# Antibody replacements at the surface of an MTTase N-terminal domain

Target sequence: RRYYITTFGCQMNKADSERMAGILEAMGLELAAEPDEADVLLYNTCTIRDNAEQKLYSYLGRQAKRKHQDPNLTLIVAGCVAQQEGEQLLRRVPEVDLVMGPQYANRLGELLEQVWN

Starting antibody Fv, heavy and light variable domains: VH: QVQLQQSGPRLVRPSQTLSLTCAISGDSISNVLAMWSWIRQSPSRGLEWLGRTFVGDRQINDYAVSVKSRITVNPDTSRNQFTLQLNSVTPEDTALYYCARLYKSLLQLGYYFDYWGQGTLVTVSS VL: QSALTQPASVSGSPGQSITISCTGTSSDDGNLNYVSWYQQHPDKAPKVLLYEVSKRASGVSSRFSGSKSGNTASLTISGLQAEDQADYHCSSPAKGGQQVFGGGTKLTVL

Folding the sequences together gives this model.
Amino acid sequence: RRYYITTFGCQMNKADSERMAGILEAMGLELAAEPDEADVLLYNTCTIRDNAEQKLYSYLGRQAKRKHQDPNLTLIVAGCVAQQEGEQLLRRVPEVDLVMGPQYANRLGELLEQVWN
Amino acid sequence: QVQLQQSGPRLVRPSQTLSLTCAISGDSISNVLAMWSWIRQSPSRGLEWLGRTFVGDRQINDYAVSVKSRITVNPDTSRNQFTLQLNSVTPEDTALYYCARLYKSLLQLGYYFDYWGQGTLVTVSS
Amino acid sequence: QSALTQPASVSGSPGQSITISCTGTSSDDGNLNYVSWYQQHPDKAPKVLLYEVSKRASGVSSRFSGSKSGNTASLTISGLQAEDQADYHCSSPAKGGQQVFGGGTKLTVL
């Protein structure tokens, strides 16, 4: 399995993305060259600014279409936006599998292994 | 407590439209953690998923390939219910019909059918 | 015909363990990472036992466990009891926004 993480926002968000990448790699996943080659896509964002939010939803919309053709795609949204607006996000993009606030970043491996192994 | 109450006719003539209603109590049809589904069961085919509706910023419907040309699932947010319409029925559409909630929590990856209606046996015959 | 293959019947004696399989053959057969399992007694609606392969729904006994290997998911019932006699169904999402069920397995407790 291959993963890709797209990170929006601050230095703290980048640190969380590095931690989650380390967890995924410890589970045996390899970094994909691009999002369309990944089996696990994670969008980590802390910003609530309109242009970053618009980009997030544009990426999610494209990946939701791909998930329809590849049900093995795991689509994850993490970070402060996930914590604050989880239901609103699912109202727009119900294809998102996991909405994970920053306090759950270290549990990513547990949450995925419950379905993979 | 979530409950799904089904209603609709139990006898339908061939070539007519089968129409069933599922009324929801204890939850909202607009619950973004839920999709509202129709499933039927017959001795020859077992459980067969027919379709579902999701009500969020958009309405998103998915239908089983086997019935896609004949089926419509309509949510009614003002009455907190959803309907099944299956056109041009034949005796092979005779089955026990269920509505069900397909649900997940925010920290879950997958959905499952956690609440089911009582079932409606629909007979298609002349 | 069902996209997911289950044995038509399985039997066991009280106290024994039995396993019911649910097999897909391609991406069109379903994503077994999200498989869920349902128990159905006669004249009753199905009731969820497991979801996400191995997670037990609320109130479900630990005698029910789940696993997956390759394209096969398995439901294991340990310490078989008379009230376990029922039909068992697997389900998963599949390509094109589909949801699929297995053909069902009738469990007889001897």

The target was the MTTase N-terminal domain of tRNA-2-methylthio-N(6)-dimethylallyladenosine synthase from Thermosynechococcus vestitus. The site centered on its Leu98–Met100 strand and neighboring helices, one carrying Leu90, Arg91 and Arg92, another Leu112, Gln114 and Val115. The loop around target Pro94 and the His68–Asn72 stretch extended this surface.

All structures and binding outcomes here came from computation, and none was measured. Residues were numbered sequentially along each chain, without an antibody numbering scheme. Each round began from the best design so far, called the template.

## CDR-L1 and the edges of the site

Round 1 made the replacement light N31D, and predicted binding was greatly reduced. In CDR-L1, light Asn31 had rested against target Pro71 and hydrogen-bonded to its backbone. Aspartate has nearly the same shape but cannot donate a hydrogen bond to a carbonyl, which may explain the loss. The variant had no reliable pose, and the starting design remained the template.

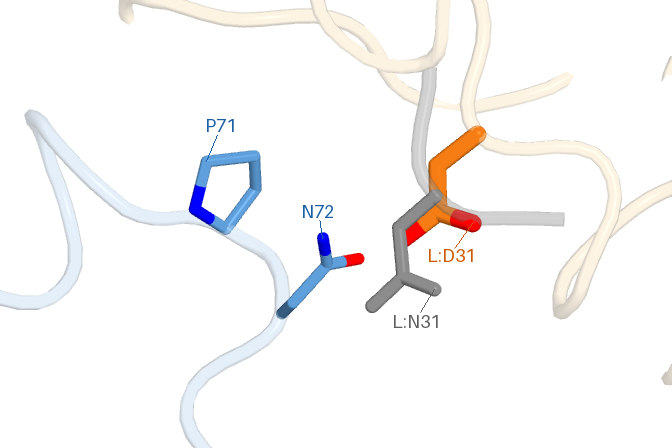
Light N31D near target Pro71 and Asn72, with the old side chain gray, the new one orange and target residues blue. Only one of the repeated predictions is pictured each time, with dashes for its possible hydrogen bonds; some don't hold up in repeat predictions, and the text doesn't count them.

Round 2 combined heavy Y111W with light E52Q and gave a far poorer predicted binder. Heavy Tyr111 in CDR-H3 had only grazed target Pro94, while light Glu52 in CDR-L2 had lain against target Val115. Either the larger ring or the lost charge could have been responsible, but the modelled complex was too uncertain to tell.

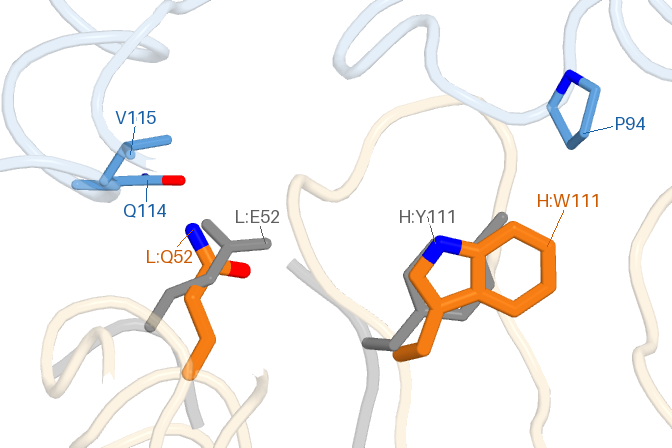
Light E52Q and heavy Y111W with target Pro94, Gln114 and Val115.

## The Arg91 helix, the central strand and their surroundings

In round 3, heavy S30D and heavy L106Y greatly improved predicted binding. Heavy Ser30 in CDR-H1 had scarcely reached target Arg91, whereas aspartate formed a salt bridge with it and a hydrogen bond through its own backbone. In CDR-H3, heavy Leu106 had contacted target Gly86, Leu90 and Val99, with a main-chain hydrogen bond to Val99, and tyrosine kept only the Leu90 contact. Elsewhere, heavy Asp62 in the framework gained a hydrogen bond to target His68.

Pairing a carboxylate with the arginine was a plausible source of the gain, although neither replacement was tested alone. Both entered the template.

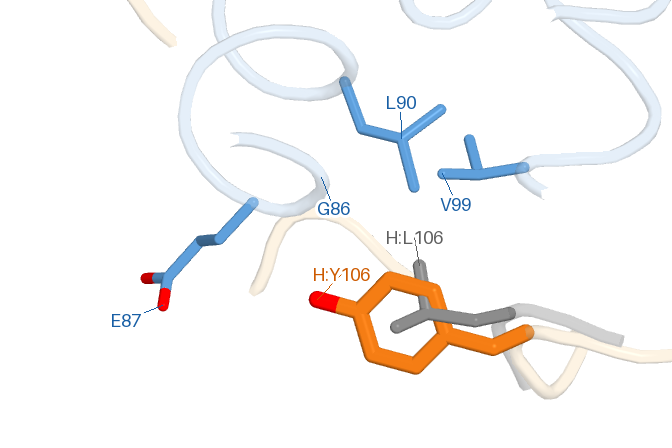
Heavy L106Y with target Gly86, Glu87, Leu90 and Val99.

Round 4, heavy Q108L with light N31S, was far inferior by the score. Heavy Gln108 had brushed target Asp97 and Leu98, and light Asn31 had still bonded to the backbone of target Pro71. No dependable pose emerged. Serine may have been too short to keep that bond, consistent with a need for asparagine in round 1, but the leucine could also have contributed.

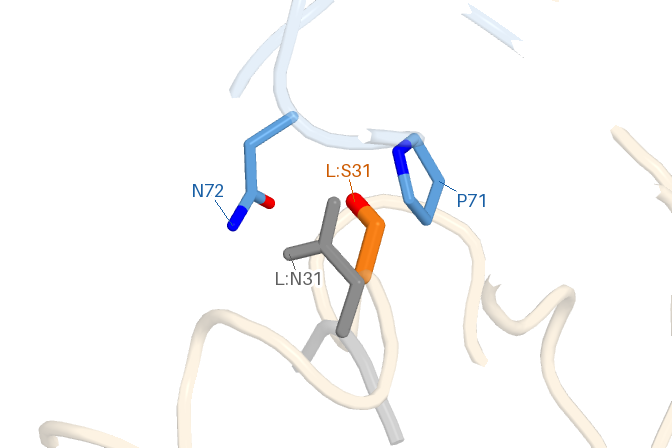
Light N31S with target Pro71 and Asn72.

Heavy K104H, in round 5, was predicted to diminish binding sharply. From CDR-H3, heavy Lys104 had donated a hydrogen bond to the backbone of target Asp97. Histidine is shorter and mostly uncharged, so it probably could not replace the long, flexible donor, though its own contacts could not be established.

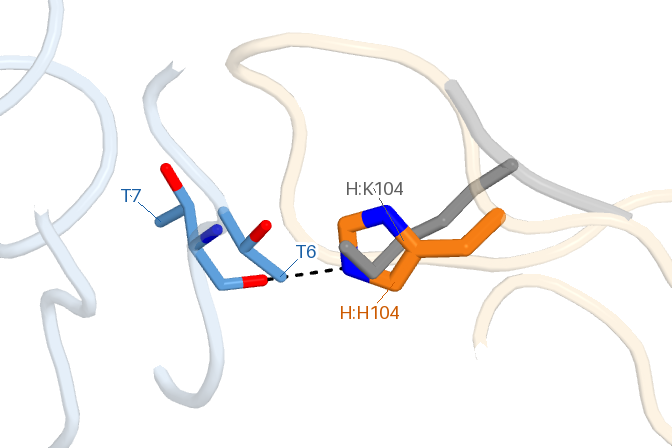
Heavy K104H with target Thr6 and Thr7, the old binder laid onto the new pose.

Round 6 paired heavy V32D with light D28F, and predicted binding was much reduced. Heavy Val32 in CDR-H1 had nestled against target Glu87, Leu90 and Arg91, while light Asp28 in CDR-L1 had only skimmed target Pro71. A carboxylate beside a leucine and a glutamate would be expected to suffer both desolvation and repulsion. The pose was uncertain, however, and the phenylalanine's share was unknown.

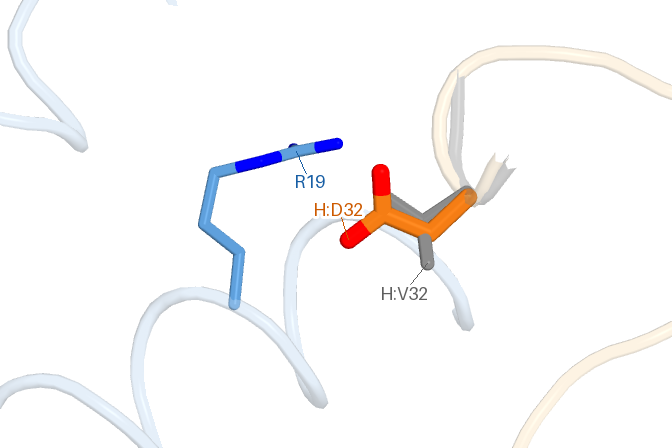
Heavy V32D with target Arg19, the old binder overlaid on the new pose.

## The light-chain rim and CDR-H2

Round 7 introduced light K55S and light K95N, giving a poorer predicted binder. In CDR-L2, serine kept the hydrogen bond that light Lys55 had made to target Gln114 but lost the packing against it. In CDR-L3, light Lys95 had contacted target Gln69, and asparagine met target Pro71 instead.

The heavy chain's contacts shifted too. Heavy Asp57 gained a hydrogen bond to target Gln88, heavy Arg58 bonded to the backbone of target Arg92, and heavy Leu107 reached target Arg107. Meanwhile, heavy Asp30 lost its backbone hydrogen bond to target Arg91, and heavy Asp57 stopped packing against target Arg91 and Arg92. The looser hold on these arginines may have outweighed the additions.

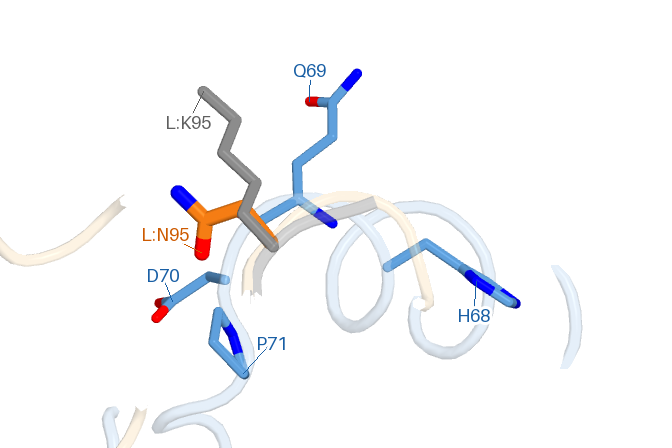
Light K95N with target His68, Gln69, Asp70 and Pro71.

With heavy F54Y and heavy D57W, round 8 was far inferior by the score. In CDR-H2, heavy Phe54 had leaned on target Pro94. Heavy Asp57 had lain against target Arg91 and Arg92, sharing a main-chain hydrogen bond with Arg91. The variant could not be placed with confidence. Tryptophan removed a negative charge beside the arginines and tyrosine added a hydroxyl at a nonpolar contact, and either might have been costly.

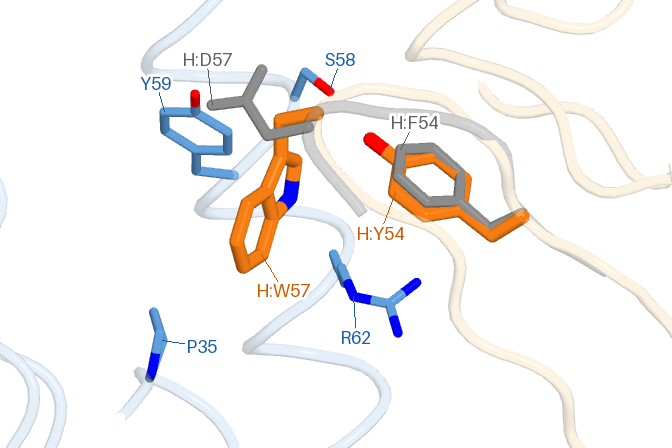
Heavy D57W and F54Y with target Pro35, Ser58, Tyr59 and Arg62, the old binder laid onto the new pose.

Round 9 tested heavy D57S alone, which greatly reduced predicted binding. No trustworthy pose remained to show what became of the contacts with target Arg91 and Arg92. Serine is small and can make the same main-chain bond, so the result suggested that the aspartate side chain itself mattered, probably through its charge.

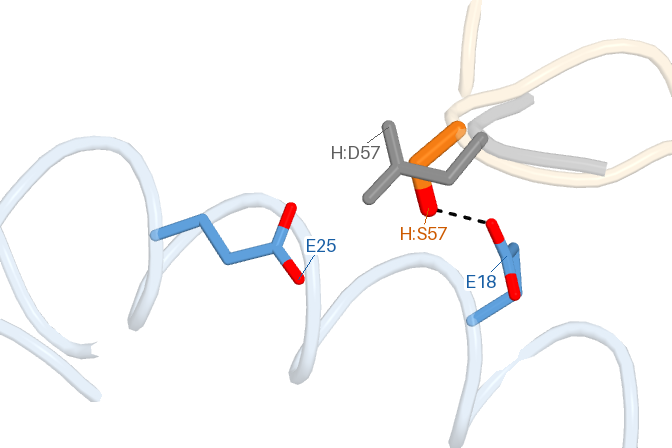
Heavy D57S with target Glu18 and Glu25, the old binder superposed on the new pose.

Heavy F54E made round 10 a far poorer predicted binder. The phenyl ring had offered target Pro94 a flat, nonpolar face, a common partner for proline. Glutamate offers no such face and is costly to bury, a likely reason for the loss, although its position was unresolved.

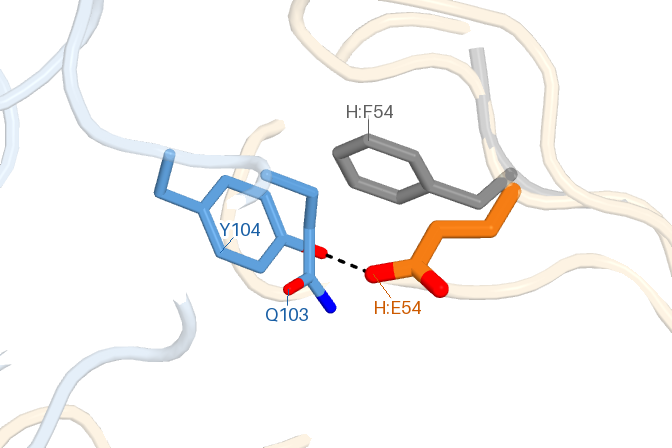
Heavy F54E with target Gln103 and Tyr104, the old binder laid onto the new pose.

## The CDR-H3 tip and flanking contacts

In round 11, heavy Q108R and light D28V were predicted to diminish binding severely. Heavy Gln108 had made only glancing contact with target Asp97 and Leu98, as had light Asp28 with target Pro71, and the variant lacked a credible pose. Such faint contacts did not explain the loss. Both positions had also changed in earlier unfavorable pairs, but neither was isolated.

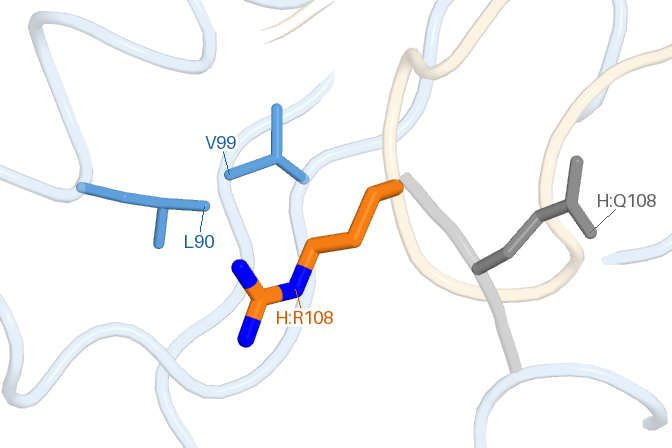
Heavy Q108R with target Leu90 and Val99, the old binder overlaid on the new pose.

Round 12 combined heavy L107F with light Q99W and was inferior by the score. Heavy Leu107 had packed against target Tyr104, whereas phenylalanine only brushed target Arg107, Leu111 and Gln114. Light position 99 in CDR-L3 had no lasting target contact in either form.

Heavy Leu109 exchanged target Leu112 for Thr74, light Asn33 lost target Val115, and light Asn31 gained packing and a hydrogen bond with target Asn72. One or both larger rings may have nudged the antibody away from its hydrophobic contacts.

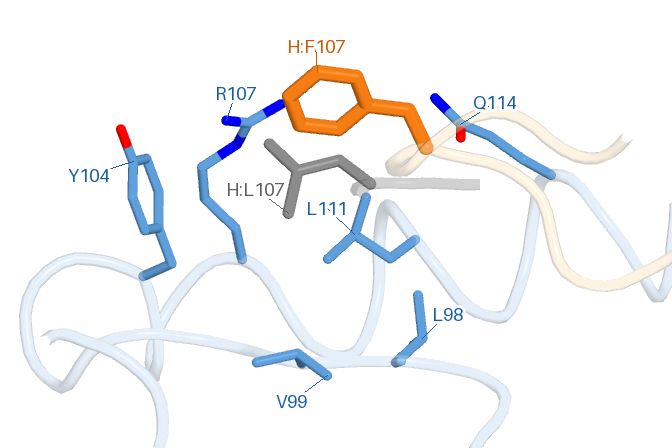
Heavy L107F with target Leu98, Val99, Tyr104, Arg107, Leu111 and Gln114.

Round 13 made the replacement heavy L109E, and predicted binding was sharply reduced. Heavy Leu109 had sat among target Asp97, Leu98, Leu112 and Val115. The new pose was unreliable, but a negative charge in this largely hydrophobic patch, next to an aspartate, was probably a poor match.

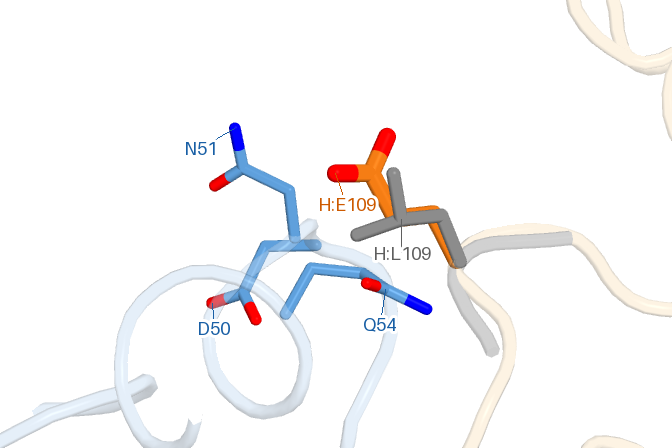
Heavy L109E with target Asp50, Asn51 and Gln54, the old binder superposed on the new pose.

Heavy D57Y with light K55Q, in round 14, yielded a much poorer predicted binder. The pair removed the acid beside target Arg91 and Arg92 and the lysine that had packed against and bonded to target Gln114. No convincing complex was obtained. The result fitted the preference for heavy Asp57 inferred in round 9, leaving the effect of the glutamine open.

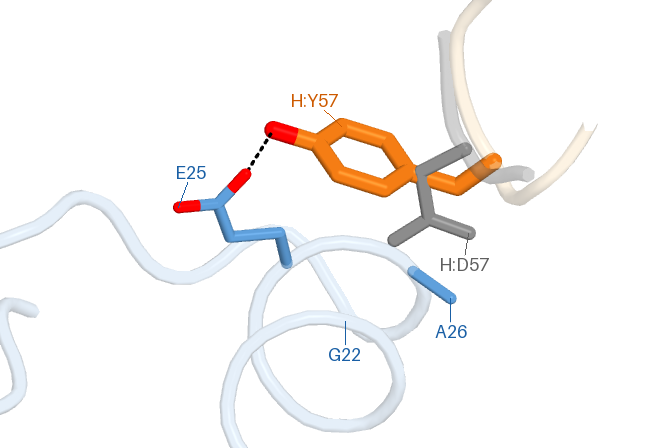
Heavy D57Y with target Gly22, Glu25 and Ala26, the old binder laid onto the new pose.

## Loop positions behind the contact surface

In round 15, light P93Q was predicted to boost binding slightly. Neither proline nor glutamine at this CDR-L3 position held a steady contact with the target. Elsewhere, heavy Tyr106 gained packing and a main-chain hydrogen bond with target Val99, and heavy Leu107 met target Met100, while heavy Asp30 lost its salt bridge to target Arg91. The effect was presumably indirect, perhaps because removing proline's backbone constraint let the neighboring CDR-H3 settle against the strand. The replacement joined the template.

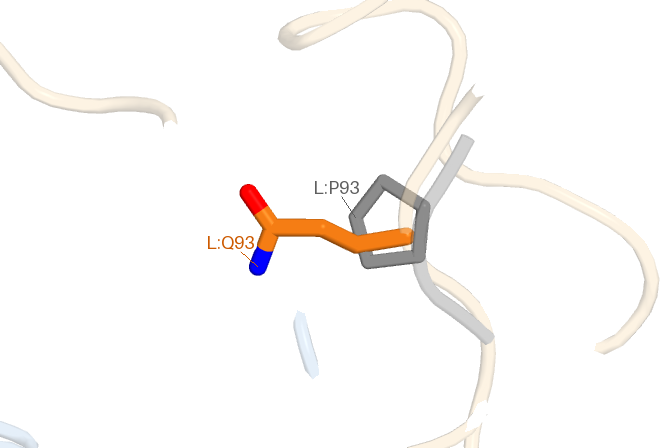
Light P93Q, with no target residue close enough to be drawn.

Round 16 brought together heavy M35W, light D29T and light L32I, and was slightly superior by the score. Heavy Met35 in CDR-H1 had grazed target Pro94, whereas tryptophan made no persistent target contact. Neither CDR-L1 position engaged the target before or after. Light Gly96 gained a hydrogen bond from its backbone to target His68. A subtle change in loop support was possible, but no single replacement could be credited. All three were carried forward.

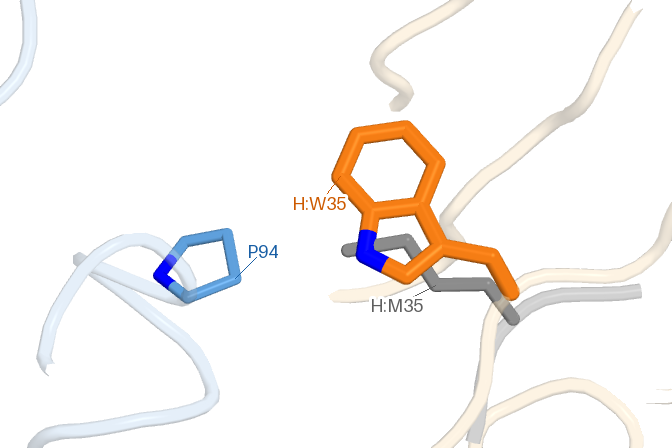
Heavy M35W with target Pro94.

## The interface as a whole

Best design overall: VH: QVQLQQSGPRLVRPSQTLSLTCAISGDSIDNVLAWWSWIRQSPSRGLEWLGRTFVGDRQINDYAVSVKSRITVNPDTSRNQFTLQLNSVTPEDTALYYCARLYKSYLQLGYYFDYWGQGTLVTVSS VL: QSALTQPASVSGSPGQSITISCTGTSSDTGNINYVSWYQQHPDKAPKVLLYEVSKRASGVSSRFSGSKSGNTASLTISGLQAEDQADYHCSSQAKGGQQVFGGGTKLTVL

This design carried heavy S30D, M35W and L106Y with light D29T, L32I and P93Q. It was a far better predicted binder than the start, with a moderately confident modelled interface. That model showed both the salt bridge from heavy Asp30 to target Arg91 and the main-chain bond from heavy Tyr106 to target Val99.

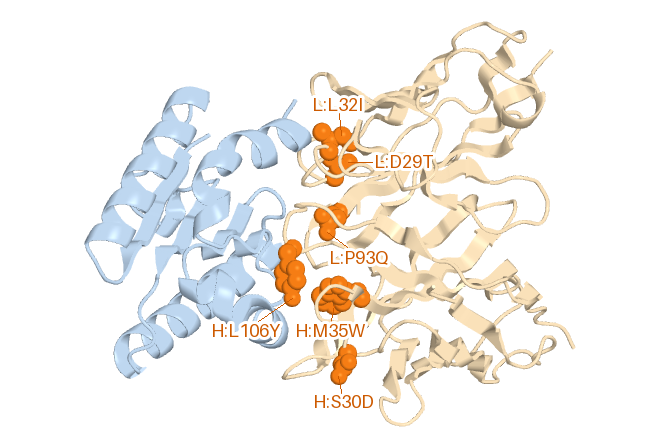
The whole final complex, with the target pale blue, the binder pale orange and side chains that differ from the start as orange spheres.

The predictions favored acidic side chains at heavy 30 and 57, facing the basic patch of target Arg91 and Arg92, with the more direct evidence for Asp57. Beside them they favored nonpolar packing, with heavy Val32 against target Leu90 and heavy Phe54 against target Pro94. In CDR-H3, the preferred arrangement had a long donor, heavy Lys104, reaching the backbone of target Asp97, and heavy Tyr106 lying along the strand. Leucines at heavy 107 and 109 covered the hydrophobic surface around target Tyr104, Leu112 and Val115.

On the light chain, the predictions favored a neutral amide at Asn31, near target Pro71 and Asn72. Less certainly, they favored keeping light Lys55 by target Gln114 and light Lys95 by target Gln69. They disfavored putting acids into nonpolar contacts, removing the acid at heavy 57 and shortening the donor at heavy 104. Larger aromatic residues at heavy 54, 57, 107 and 111 also fared poorly, though only in paired replacements. Changes behind the contact surface brought at most small predicted gains, in designs that kept the main contacting side chains.